Supplementary Note: Substitutions in an 83-residue minibinder against a phenylacetic acid degradation protein

The target is the phenylacetic acid degradation protein from Candidatus Rokubacteria bacterium.

Target sequence: MKDDSAAIRRAAIERWLATAAFNAYFRFRVGALGEGTCTLEVPFHEEFLRPGDVVSGPVFMAAADAATWLAIASLRGTEEAWVTVDLKTAFLRPALREPFTCTGRLLKVGRQLIYAVAECVREDGTLLSHHTVTYARAAPGQ

Starting minibinder sequence: SEDDENIPVFLKELELYRLPENYRKVDLSFVFVLEDGSEITIDKTAEAKSDSEEEATPEAYEKAVDLADEAEDEVKEIVRKAQ

A model of the two together, with the target as the first chain:
Amino acid sequence: MKDDSAAIRRAAIERWLATAAFNAYFRFRVGALGEGTCTLEVPFHEEFLRPGDVVSGPVFMAAADAATWLAIASLRGTEEAWVTVDLKTAFLRPALREPFTCTGRLLKVGRQLIYAVAECVREDGTLLSHHTVTYARAAPGQ
Amino acid sequence: SEDDENIPVFLKELELYRLPENYRKVDLSFVFVLEDGSEITIDKTAEAKSDSEEEATPEAYEKAVDLADEAEDEVKEIVRKAQ
């Protein structure tokens, strides 16, 4: 019998993202989903622009944080409490009025910490930003 | 068994130090809270040095992930011996 866990996990992840209040603004969609990887589709919206007519940095950071958190969910489900404790971003190239994707990938998974990377990429394959994200397991009551 | 219980834990500190010559340190401090309300603090330092900055930072964090698991294991052993 085929393992239905991947399909159940994907459905839970899509539902989590569809109902997450923060995503009303960003409108991220789940693209590819693997074991410890998640690609988000980042649409373009005019609200993303900052002065100078480029997509603002926080959009990239939000995509990276969401993609890596959902990469965790691809392995652990959505009920474990993992909290972002460090997010570092290198902005390499601007995004103009264009969509892009953000792929989060877990590099090291422990019981207490998870270290991940994310990359935002334009449709033509150009790397726009690179991120490292560290998660800690949340203490009770967090 | 040994892995059946989660000991409540807080990450008190996580600091990355970017030092010359692609030297990286990640300092961790964890506070584990025991059933009697007492606390155990475990400090760990992960270090890496590489020919490139792009390699040293991930290496230090990956070591830090392993050291965080070791900290939990140390506390579990302390609790086991006290029983």

All structures and all changes in binding described here come from computer modelling; none has been measured at the bench.

1. The first mutant carries four substitutions in helix 1 of the binder: p.Glu62Asp, p.Asp66His, p.Ala68Met and p.Asp73Thr. Together they are predicted to be strongly damaging relative to the parent, which here is the starting design. In the parent, Glu62 rests against the target's Lys108, and Asp66 forms a salt bridge with the same lysine. Ala68 sits against the target's Gln112 and Leu113, and Asp73 pairs with its Arg111. The mutant has no reliably modelled placement, so its new contacts cannot be read. One plausible factor is the loss of negative charge at 66 and 73, opposite two basic target residues. The parent is unchanged.

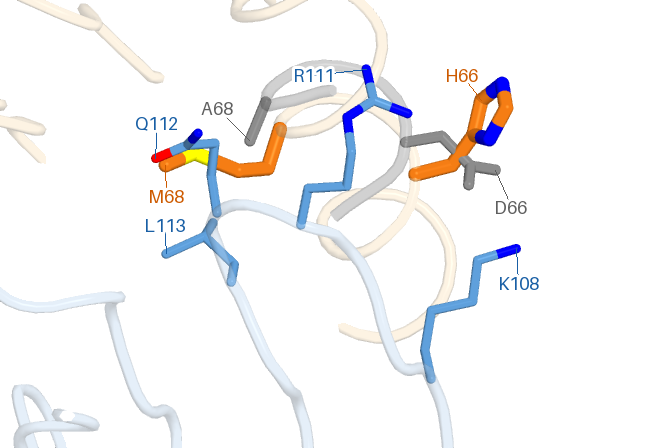
Close-up of p.Ala68Met and p.Asp66His laid onto the earlier design's pose, with the old side chains gray, the new ones orange, and target residues Lys108, Arg111, Gln112 and Leu113 blue. Dashes in these pictures mark polar contacts in a single prediction; the text counts only contacts that most of the models share.

2. The next mutant combines p.Phe30Gln in strand 2 with p.Ala64Gly in helix 1. The predicted effect is negative and large. Phe30 lies against the target's Leu113 in the parent, while Ala64 only grazes that residue. No dependable pose is obtained for the mutant, so what replaces these contacts is unknown. Glutamine is polar and probably suits the greasy Leu113 less well than phenylalanine, although the glycine may contribute too. The parent stays as it was.

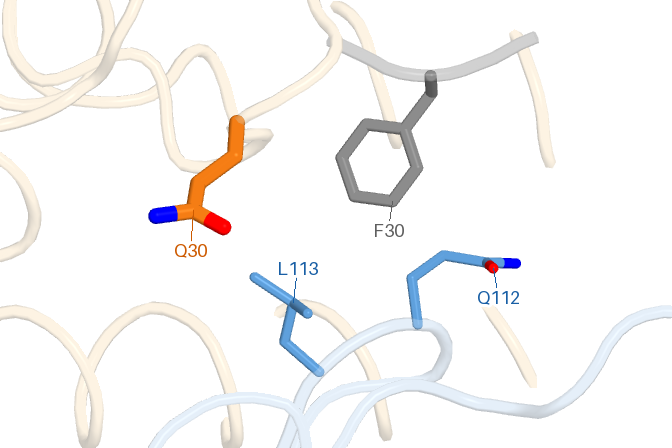
Close-up of p.Phe30Gln laid onto the earlier design's pose, with target residues Gln112 and Leu113.

3. This mutant changes two neighbors in helix 1, p.Tyr61Met and p.Glu62Ile. The pair is predicted to boost binding, and the mutant becomes the new parent. Tyr61 had a hydrogen bond to the target's Asp86 and lay against its Tyr115. Met61 gives up the hydrogen bond, keeps Tyr115 and adds contact with Thr134. Residue 62 rests against the target's Lys108 both before and after. The wider nonpolar contact of Met61 may outweigh the lost hydrogen bond, but the two substitutions are not separated.

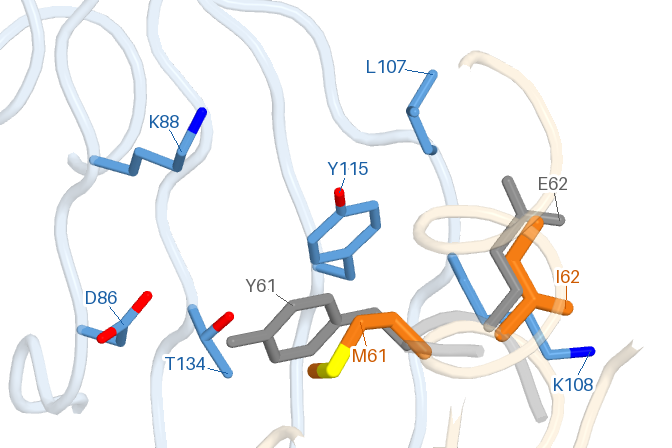
Close-up of p.Tyr61Met and p.Glu62Ile, with target residues Asp86, Lys88, Leu107, Lys108, Tyr115 and Thr134.

4. Strand 1 is altered next, by p.Pro8Glu and p.Phe10Tyr. The calculation favors this mutant, which replaces the parent. The contacts offer little explanation. Neither position touches the target consistently in the parent or in the mutant, even though Phe10 had met the target's Ala139 and Gln142 in the starting design. The one recorded gain is at the residue between them, where the binder's Val9 now rests against the target's Gln112. Which substitution helps, and how, remains open.

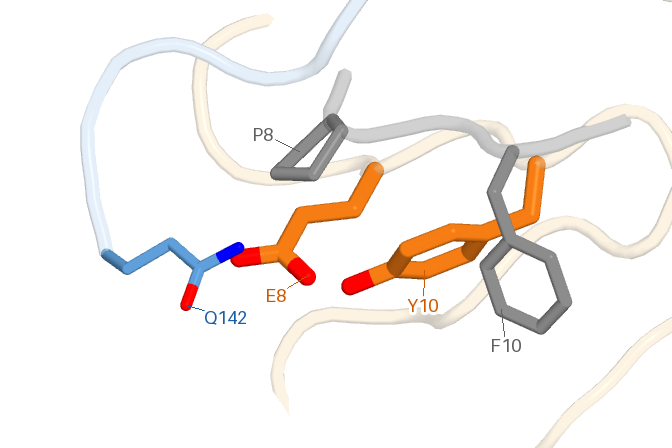
Close-up of p.Phe10Tyr and p.Pro8Glu, with target residue Gln142.

5. Four substitutions come together here: p.Leu14Phe in strand 1, and p.Ala64Gly, p.Asp69Thr and p.Glu72Asp in helix 1. The mutant is expected to have greatly reduced affinity. In the parent, Leu14 lightly touches the target's Val85, Asp86 and Thr134, and Ala64 grazes Leu113. Asp69 is much busier. It lies against Gly110 and Arg111 and forms a salt bridge with Arg111; its backbone hydrogen-bonds to Arg111, and its side chain hydrogen-bonds to the backbone of Arg111 and Gln112. Glu72 adds a salt bridge to Arg111 and a hydrogen bond to Gln112. The mutant's pose is too uncertain to show what survives. Threonine is uncharged and cannot keep the Asp69 salt bridge, a likely part of the loss. The parent is retained.

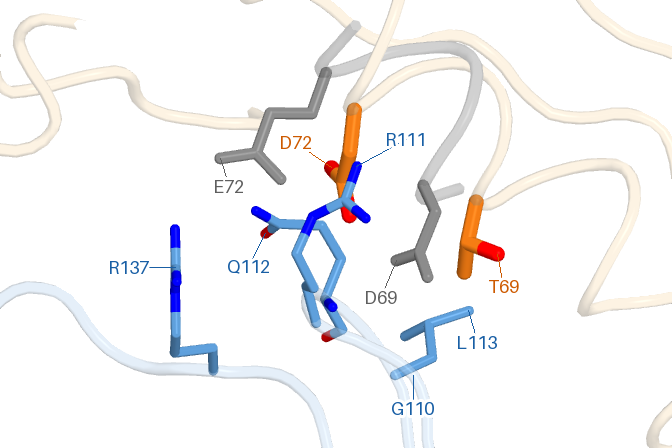
Close-up of p.Asp69Thr and p.Glu72Asp laid onto the earlier design's pose, with target residues Gly110, Arg111, Gln112, Leu113 and Arg137.

6. Here p.Arg18Asp in strand 1 is paired with p.Asp69Trp in helix 1. This combination is strongly disfavored by the calculation. Arg18 sits near the target's Lys88, a meeting of like charges, so an aspartate there might have been expected to help. Asp69 holds the salt bridge and hydrogen bonds at Arg111 described above. The model does not settle on a trustworthy placement for the mutant. Tryptophan is bulky and uncharged, so it probably cannot stand in for aspartate beside Arg111. The parent does not change.

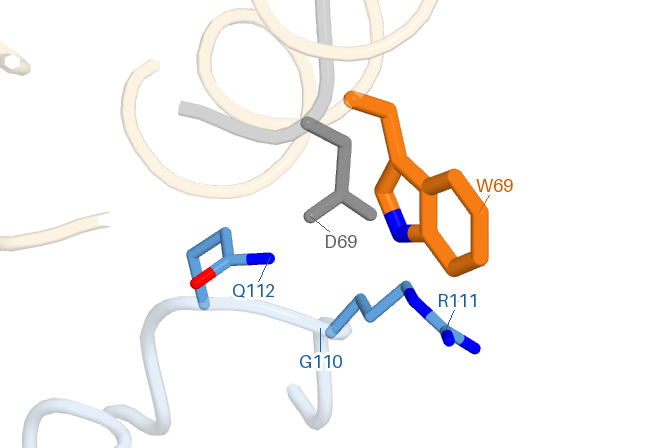
Close-up of p.Asp69Trp, with target residues Gly110, Arg111 and Gln112.

7. The substitutions in this mutant are p.Leu14Ala in strand 1, p.Leu28Lys in strand 2, and p.Asp66Asn and p.Glu72Ala in helix 1. They are predicted to diminish binding severely. Ala14 and Lys28 have no lasting contact with the target, whereas Leu28 had lain against Leu113. Asn66 keeps a hydrogen bond to Lys108 but not the salt bridge. Ala72 still meets Gln112 but loses its salt bridge to Arg111. Nearby, Tyr10 gains Ala139 and Pro140, Val9 loses Gln112, and Leu11 trades Val85 and Ala136 for Leu113. The lost charge pairs at 66 and 72 plausibly matter, but no single change can be blamed. The parent is kept.

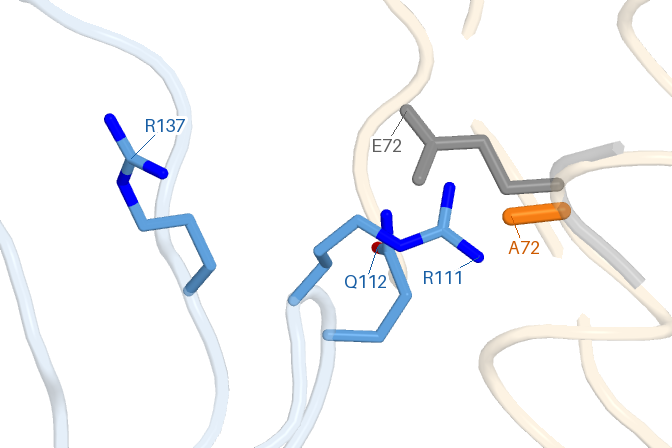
Close-up of p.Glu72Ala, with target residues Arg111, Gln112 and Arg137.

8. This mutant joins p.Leu11Ala in strand 1 to p.Ile62Glu, p.Ala64Leu and p.Glu72Asp in helix 1. A large negative effect is predicted, and the parent remains in place. Leu11 had nestled against the target's Val85 and Ala136; Ala11 makes only faint contact with Gln112 and Arg137. Glu62 still rests against Lys108, Leu64 now presses on Leu113, and Asp72 keeps both the salt bridge to Arg111 and the hydrogen bond to Gln112. The whole binder shifts, however, and Val9 and Leu28 lose their contacts with Gln112 and Leu113, while Leu14 reaches Leu113 and Phe30's neighbor in the strand, Phe32, reaches Gln112. The smaller alanine at 11 may anchor the strand less well, though the other substitutions could also drive the shift.

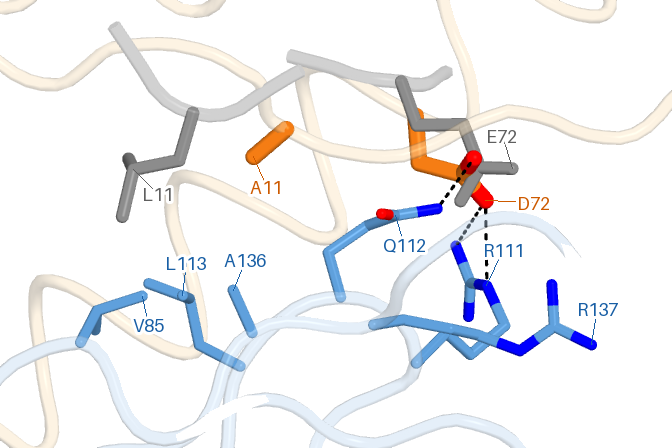
Close-up of p.Glu72Asp and p.Leu11Ala, with target residues Val85, Arg111, Gln112, Leu113, Ala136 and Arg137.

9. Two substitutions are made here, p.Pro58Arg in helix 1 and p.Gln83Asn at the binder's C-terminal end. The mutant is predicted to be tolerated, with essentially no change, and it does not displace the parent. Pro58 only brushes the target's Tyr115, while Arg58 lies along Leu107. Residue 83 has no steady contact with the target in either form. The long arginine side chain may simply exchange one modest contact for another.

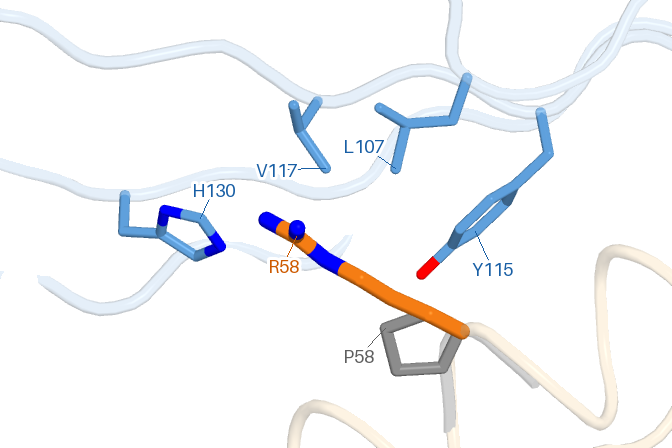
Close-up of p.Pro58Arg, with target residues Leu107, Tyr115, Val117 and His130.

10. The next mutant has p.Arg18Leu in strand 1 and p.Val65Ala in helix 1. It is predicted to be damaging, and the parent holds. Leu18 has no steady contact with the target, so the like-charge approach of Arg18 to Lys88 is gone. Val65 had rested against both Lys108 and Leu113; Ala65 keeps only Lys108. Pro58 picks up Tyr115. The smaller alanine probably fills less of the space beside Leu113, a loss that relief near Lys88 does not appear to offset.

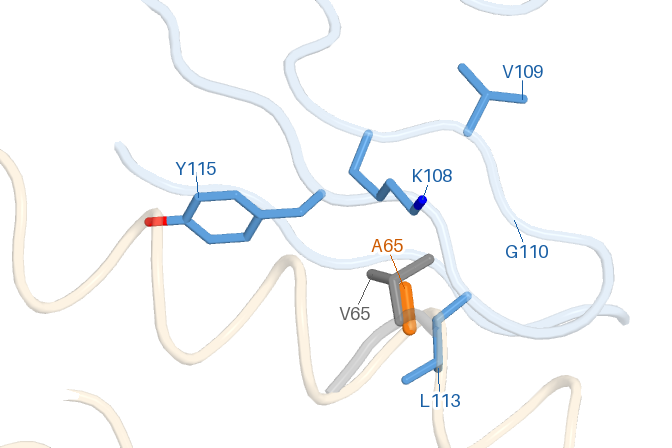
Close-up of p.Val65Ala, with target residues Lys108, Val109, Gly110, Leu113 and Tyr115.

11. Four positions change in this mutant: p.Val9Tyr in strand 1, p.Phe30His in strand 2, and p.Asp69Glu and p.Glu72Asp in helix 1. The set is predicted to be highly damaging. In the parent, Val9 meets the target's Gln112, Phe30 lies on Gln112 and Leu113, and the two acids engage Arg111 and Gln112. No convincing pose emerges for the mutant. Both acidic substitutions preserve negative charge, so charge alone does not account for the result; the more polar histidine next to Leu113 is one possible contributor. The parent carries on unchanged.

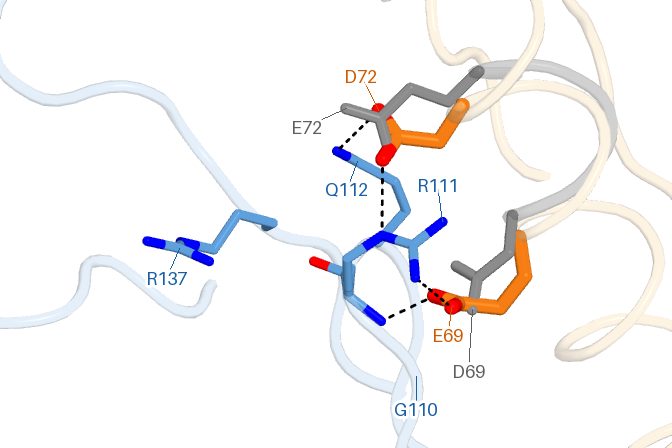
Close-up of p.Asp69Glu and p.Glu72Asp, with target residues Gly110, Arg111, Gln112 and Arg137.

12. This mutant contains p.Asp3Asn near the N-terminus, p.Glu21Gly in a loop, p.Val31Leu in strand 2 and p.Pro58Arg in helix 1. The predicted effect is positive, and the mutant becomes the parent. Residues 3, 21 and 31 have no steady contact with the target before or after. Arg58 again moves from a slight touch on Tyr115 to contact with Leu107, and Tyr10 gains Ala139. Since p.Pro58Arg made no real difference when paired with p.Gln83Asn, it cannot be given the credit here. The contacts do not explain the gain.

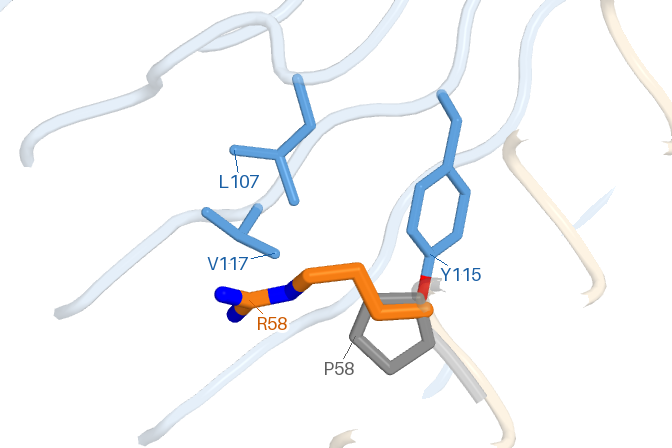
Close-up of p.Pro58Arg, with target residues Leu107, Tyr115 and Val117.

13. Helix 1 now receives p.Ile62Thr and p.Asp69Arg. This mutant is expected to show much reduced affinity, and the parent is not replaced. Ile62 rests against the target's Lys108, and Asp69 makes its salt bridge and hydrogen bonds at Arg111 and Gln112. The mutant's placement cannot be modelled with confidence. An arginine at 69 would bring positive charge toward the target's Arg111, where repulsion is a likely cost, but the effect of Thr62 is not separated from it.

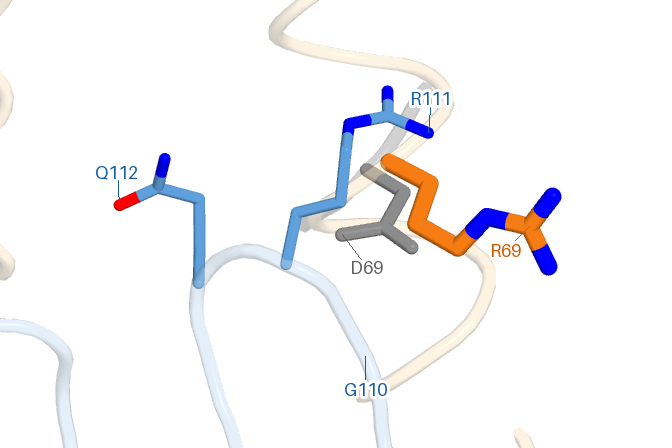
Close-up of p.Asp69Arg laid onto the earlier design's pose, with target residues Gly110, Arg111 and Gln112.

14. Two more helix 1 positions are altered, through p.Val65Thr and p.Ala68Trp. The calculation disfavors the mutant by a wide margin. Val65 lies against the target's Lys108 and Leu113, and Ala68 against Leu113. How the new side chains sit is unclear, because no reliable pose results. Tryptophan is far larger than alanine and may not fit where the helix runs close to the target. The parent is unaltered.

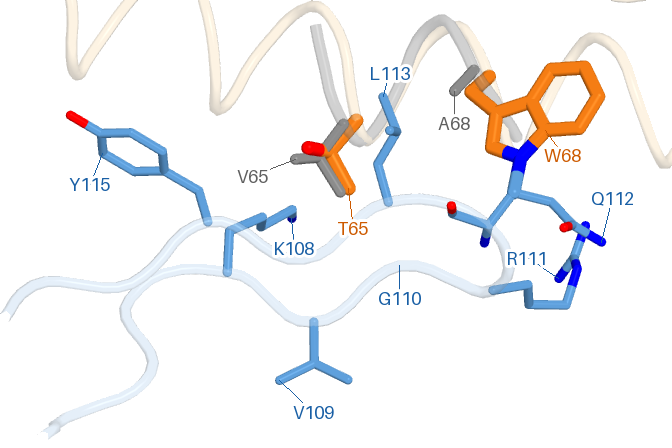
Close-up of p.Val65Thr and p.Ala68Trp, with target residues Lys108, Val109, Gly110, Arg111, Gln112, Leu113 and Tyr115.

15. This mutant has p.Met61Leu and p.Ile62Glu, the latter restoring the residue of the starting design. Binding is predicted to be diminished, and the parent stays. Leu61 still rests against the target's Tyr115 but loses the Thr134 contact that Met61 made. Glu62 lies against Lys108, just as Ile62 did. Around them, Leu14 exchanges Thr134 for Leu113, and Arg58 gains Tyr115. Reduced contact at Thr134 is a reasonable suspect, although the change at 62 may also count.

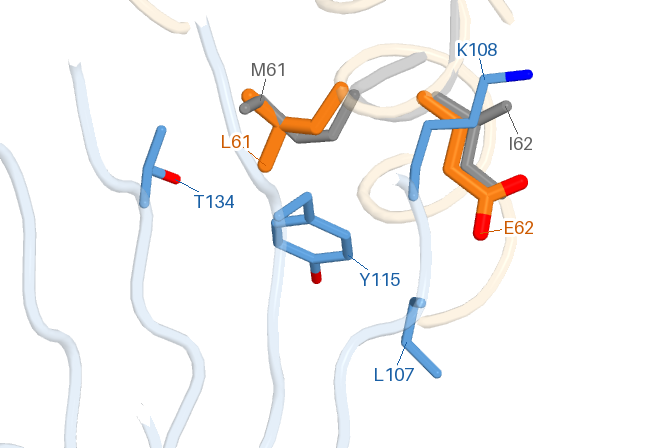
Close-up of p.Met61Leu and p.Ile62Glu, with target residues Leu107, Lys108, Tyr115 and Thr134.

16. The substitutions here are p.Glu8Asp in strand 1 and p.Ala64Lys, p.Asp66Glu and p.Glu72Arg in helix 1. As a group they are predicted to be severely damaging, so the parent is kept. Residue 8 shifts from a faint touch on the target's Pro140 to one on Ala139. Lys64 gains contact with Leu113 and a hydrogen bond to Thr134, and Glu66 retains the salt bridge to Lys108. Arg72 keeps Gln112 but loses the salt bridge to Arg111. Ala68 gains Gln112, while Leu14, Leu28 and Phe30 lose Thr134, Leu113 and Gln112 respectively. Placing a positive charge at 72 near Arg111 is probably unfavorable, and the new contacts at 64 do not rescue the design.

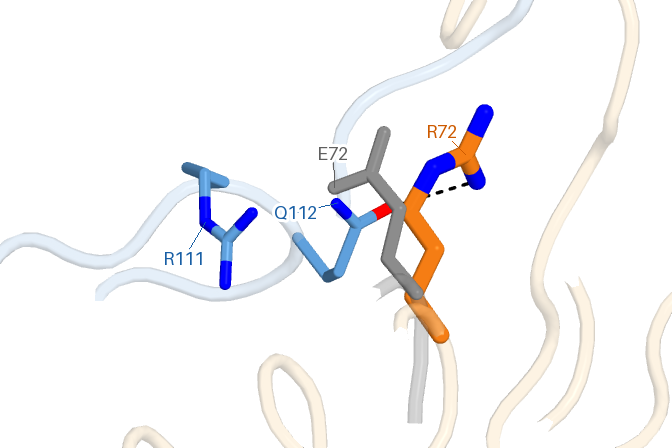
Close-up of p.Glu72Arg, with target residues Arg111 and Gln112.

17. In this mutant, p.Val9Gly in strand 1 accompanies p.Asp73Tyr in helix 1. The predicted effect is strongly negative, leaving the parent in place. Gly9 no longer contacts the target's Gln112, and Tyr73 has no steady contact where Asp73 had formed a salt bridge with Arg111. Phe30 also loses Leu113. Tyrosine is uncharged at this position, so the lost pairing with Arg111 may weigh on the result, together with the missing side chain at 9.

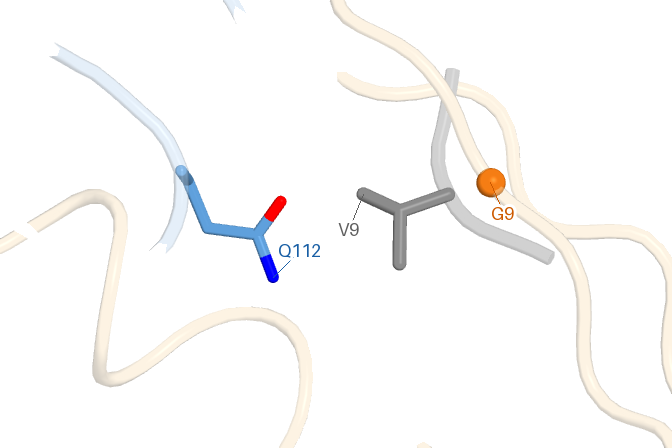
Close-up of p.Val9Gly, with target residue Gln112.

18. This mutant pairs p.Leu14Ala in strand 1 with p.Asp66Glu in helix 1. It is predicted to be damaging, and the parent is retained. Ala14 loses the contact that Leu14 made with the target's Thr134. Glu66 preserves the salt bridge to Lys108 and also lies against that residue. Phe30 lets go of Gln112. The contacts point toward the shortened side chain at 14 rather than the acid at 66, but they do not prove it.

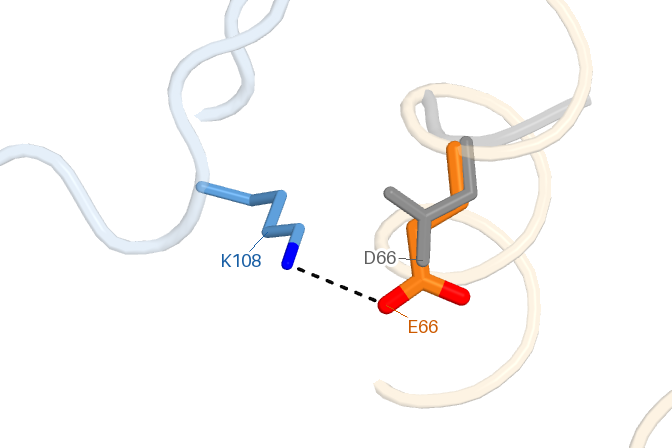
Close-up of p.Asp66Glu, with target residue Lys108.

The best design overall is the mutant of paragraph 12, predicted to bind far better than the starting design. It combines p.Asp3Asn, p.Pro8Glu, p.Phe10Tyr, p.Glu21Gly, p.Val31Leu, p.Pro58Arg, p.Tyr61Met and p.Glu62Ile.

Final minibinder sequence: SENDENIEVYLKELELYRLPGNYRKVDLSFLFVLEDGSEITIDKTAEAKSDSEEEATREAMIKAVDLADEAEDEVKEIVRKAQ

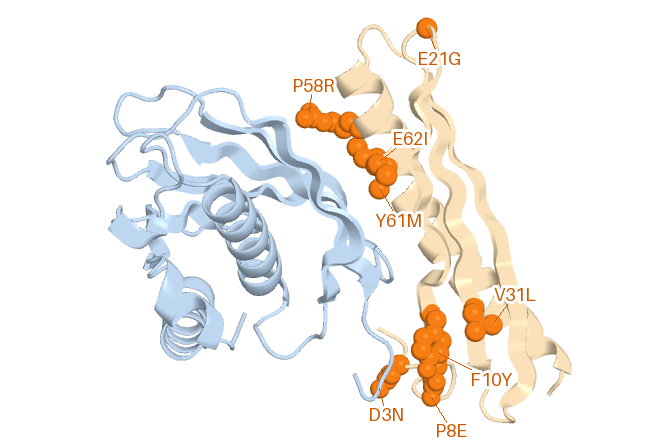
The whole final complex, with the target pale blue, the binder pale orange, and the side chains that differ from the start shown as orange spheres.

Taken together, the predictions favor a binder whose helix 1 presents acids to the target's basic residues. Asp69, Glu72 and Asp73 face Arg111, and Asp66 faces Lys108. Every mutant altered at 69, 72 or 73 fares far worse, including those that keep the charge at 69 or 72, so both the acid and its length may matter; each case, however, includes other substitutions. At 66, glutamate keeps the salt bridge, yet neither mutant carrying it improves.

Around these charges, the target's Leu113 calls for nonpolar side chains: Leu28, Phe30 and Val65, with small Ala68 close by. Polar replacements at 28 and 30, a smaller or more polar residue at 65, and larger ones at 68 all occur in losing mutants. Met61 suits Tyr115 and Thr134, and Ile62 is compatible with Lys108, though their benefits are not separated. In strand 1, Val9, Leu11 and Leu14 are best left alone on present evidence. Arg58 appears acceptable beside Leu107 rather than clearly helpful.

What the predictions advise against is positive or neutral side chains facing Arg111, bulk at 68, and trimming of the nonpolar contacts. Some gains arise at positions without steady target contact, so contacts alone do not explain everything that makes this design better.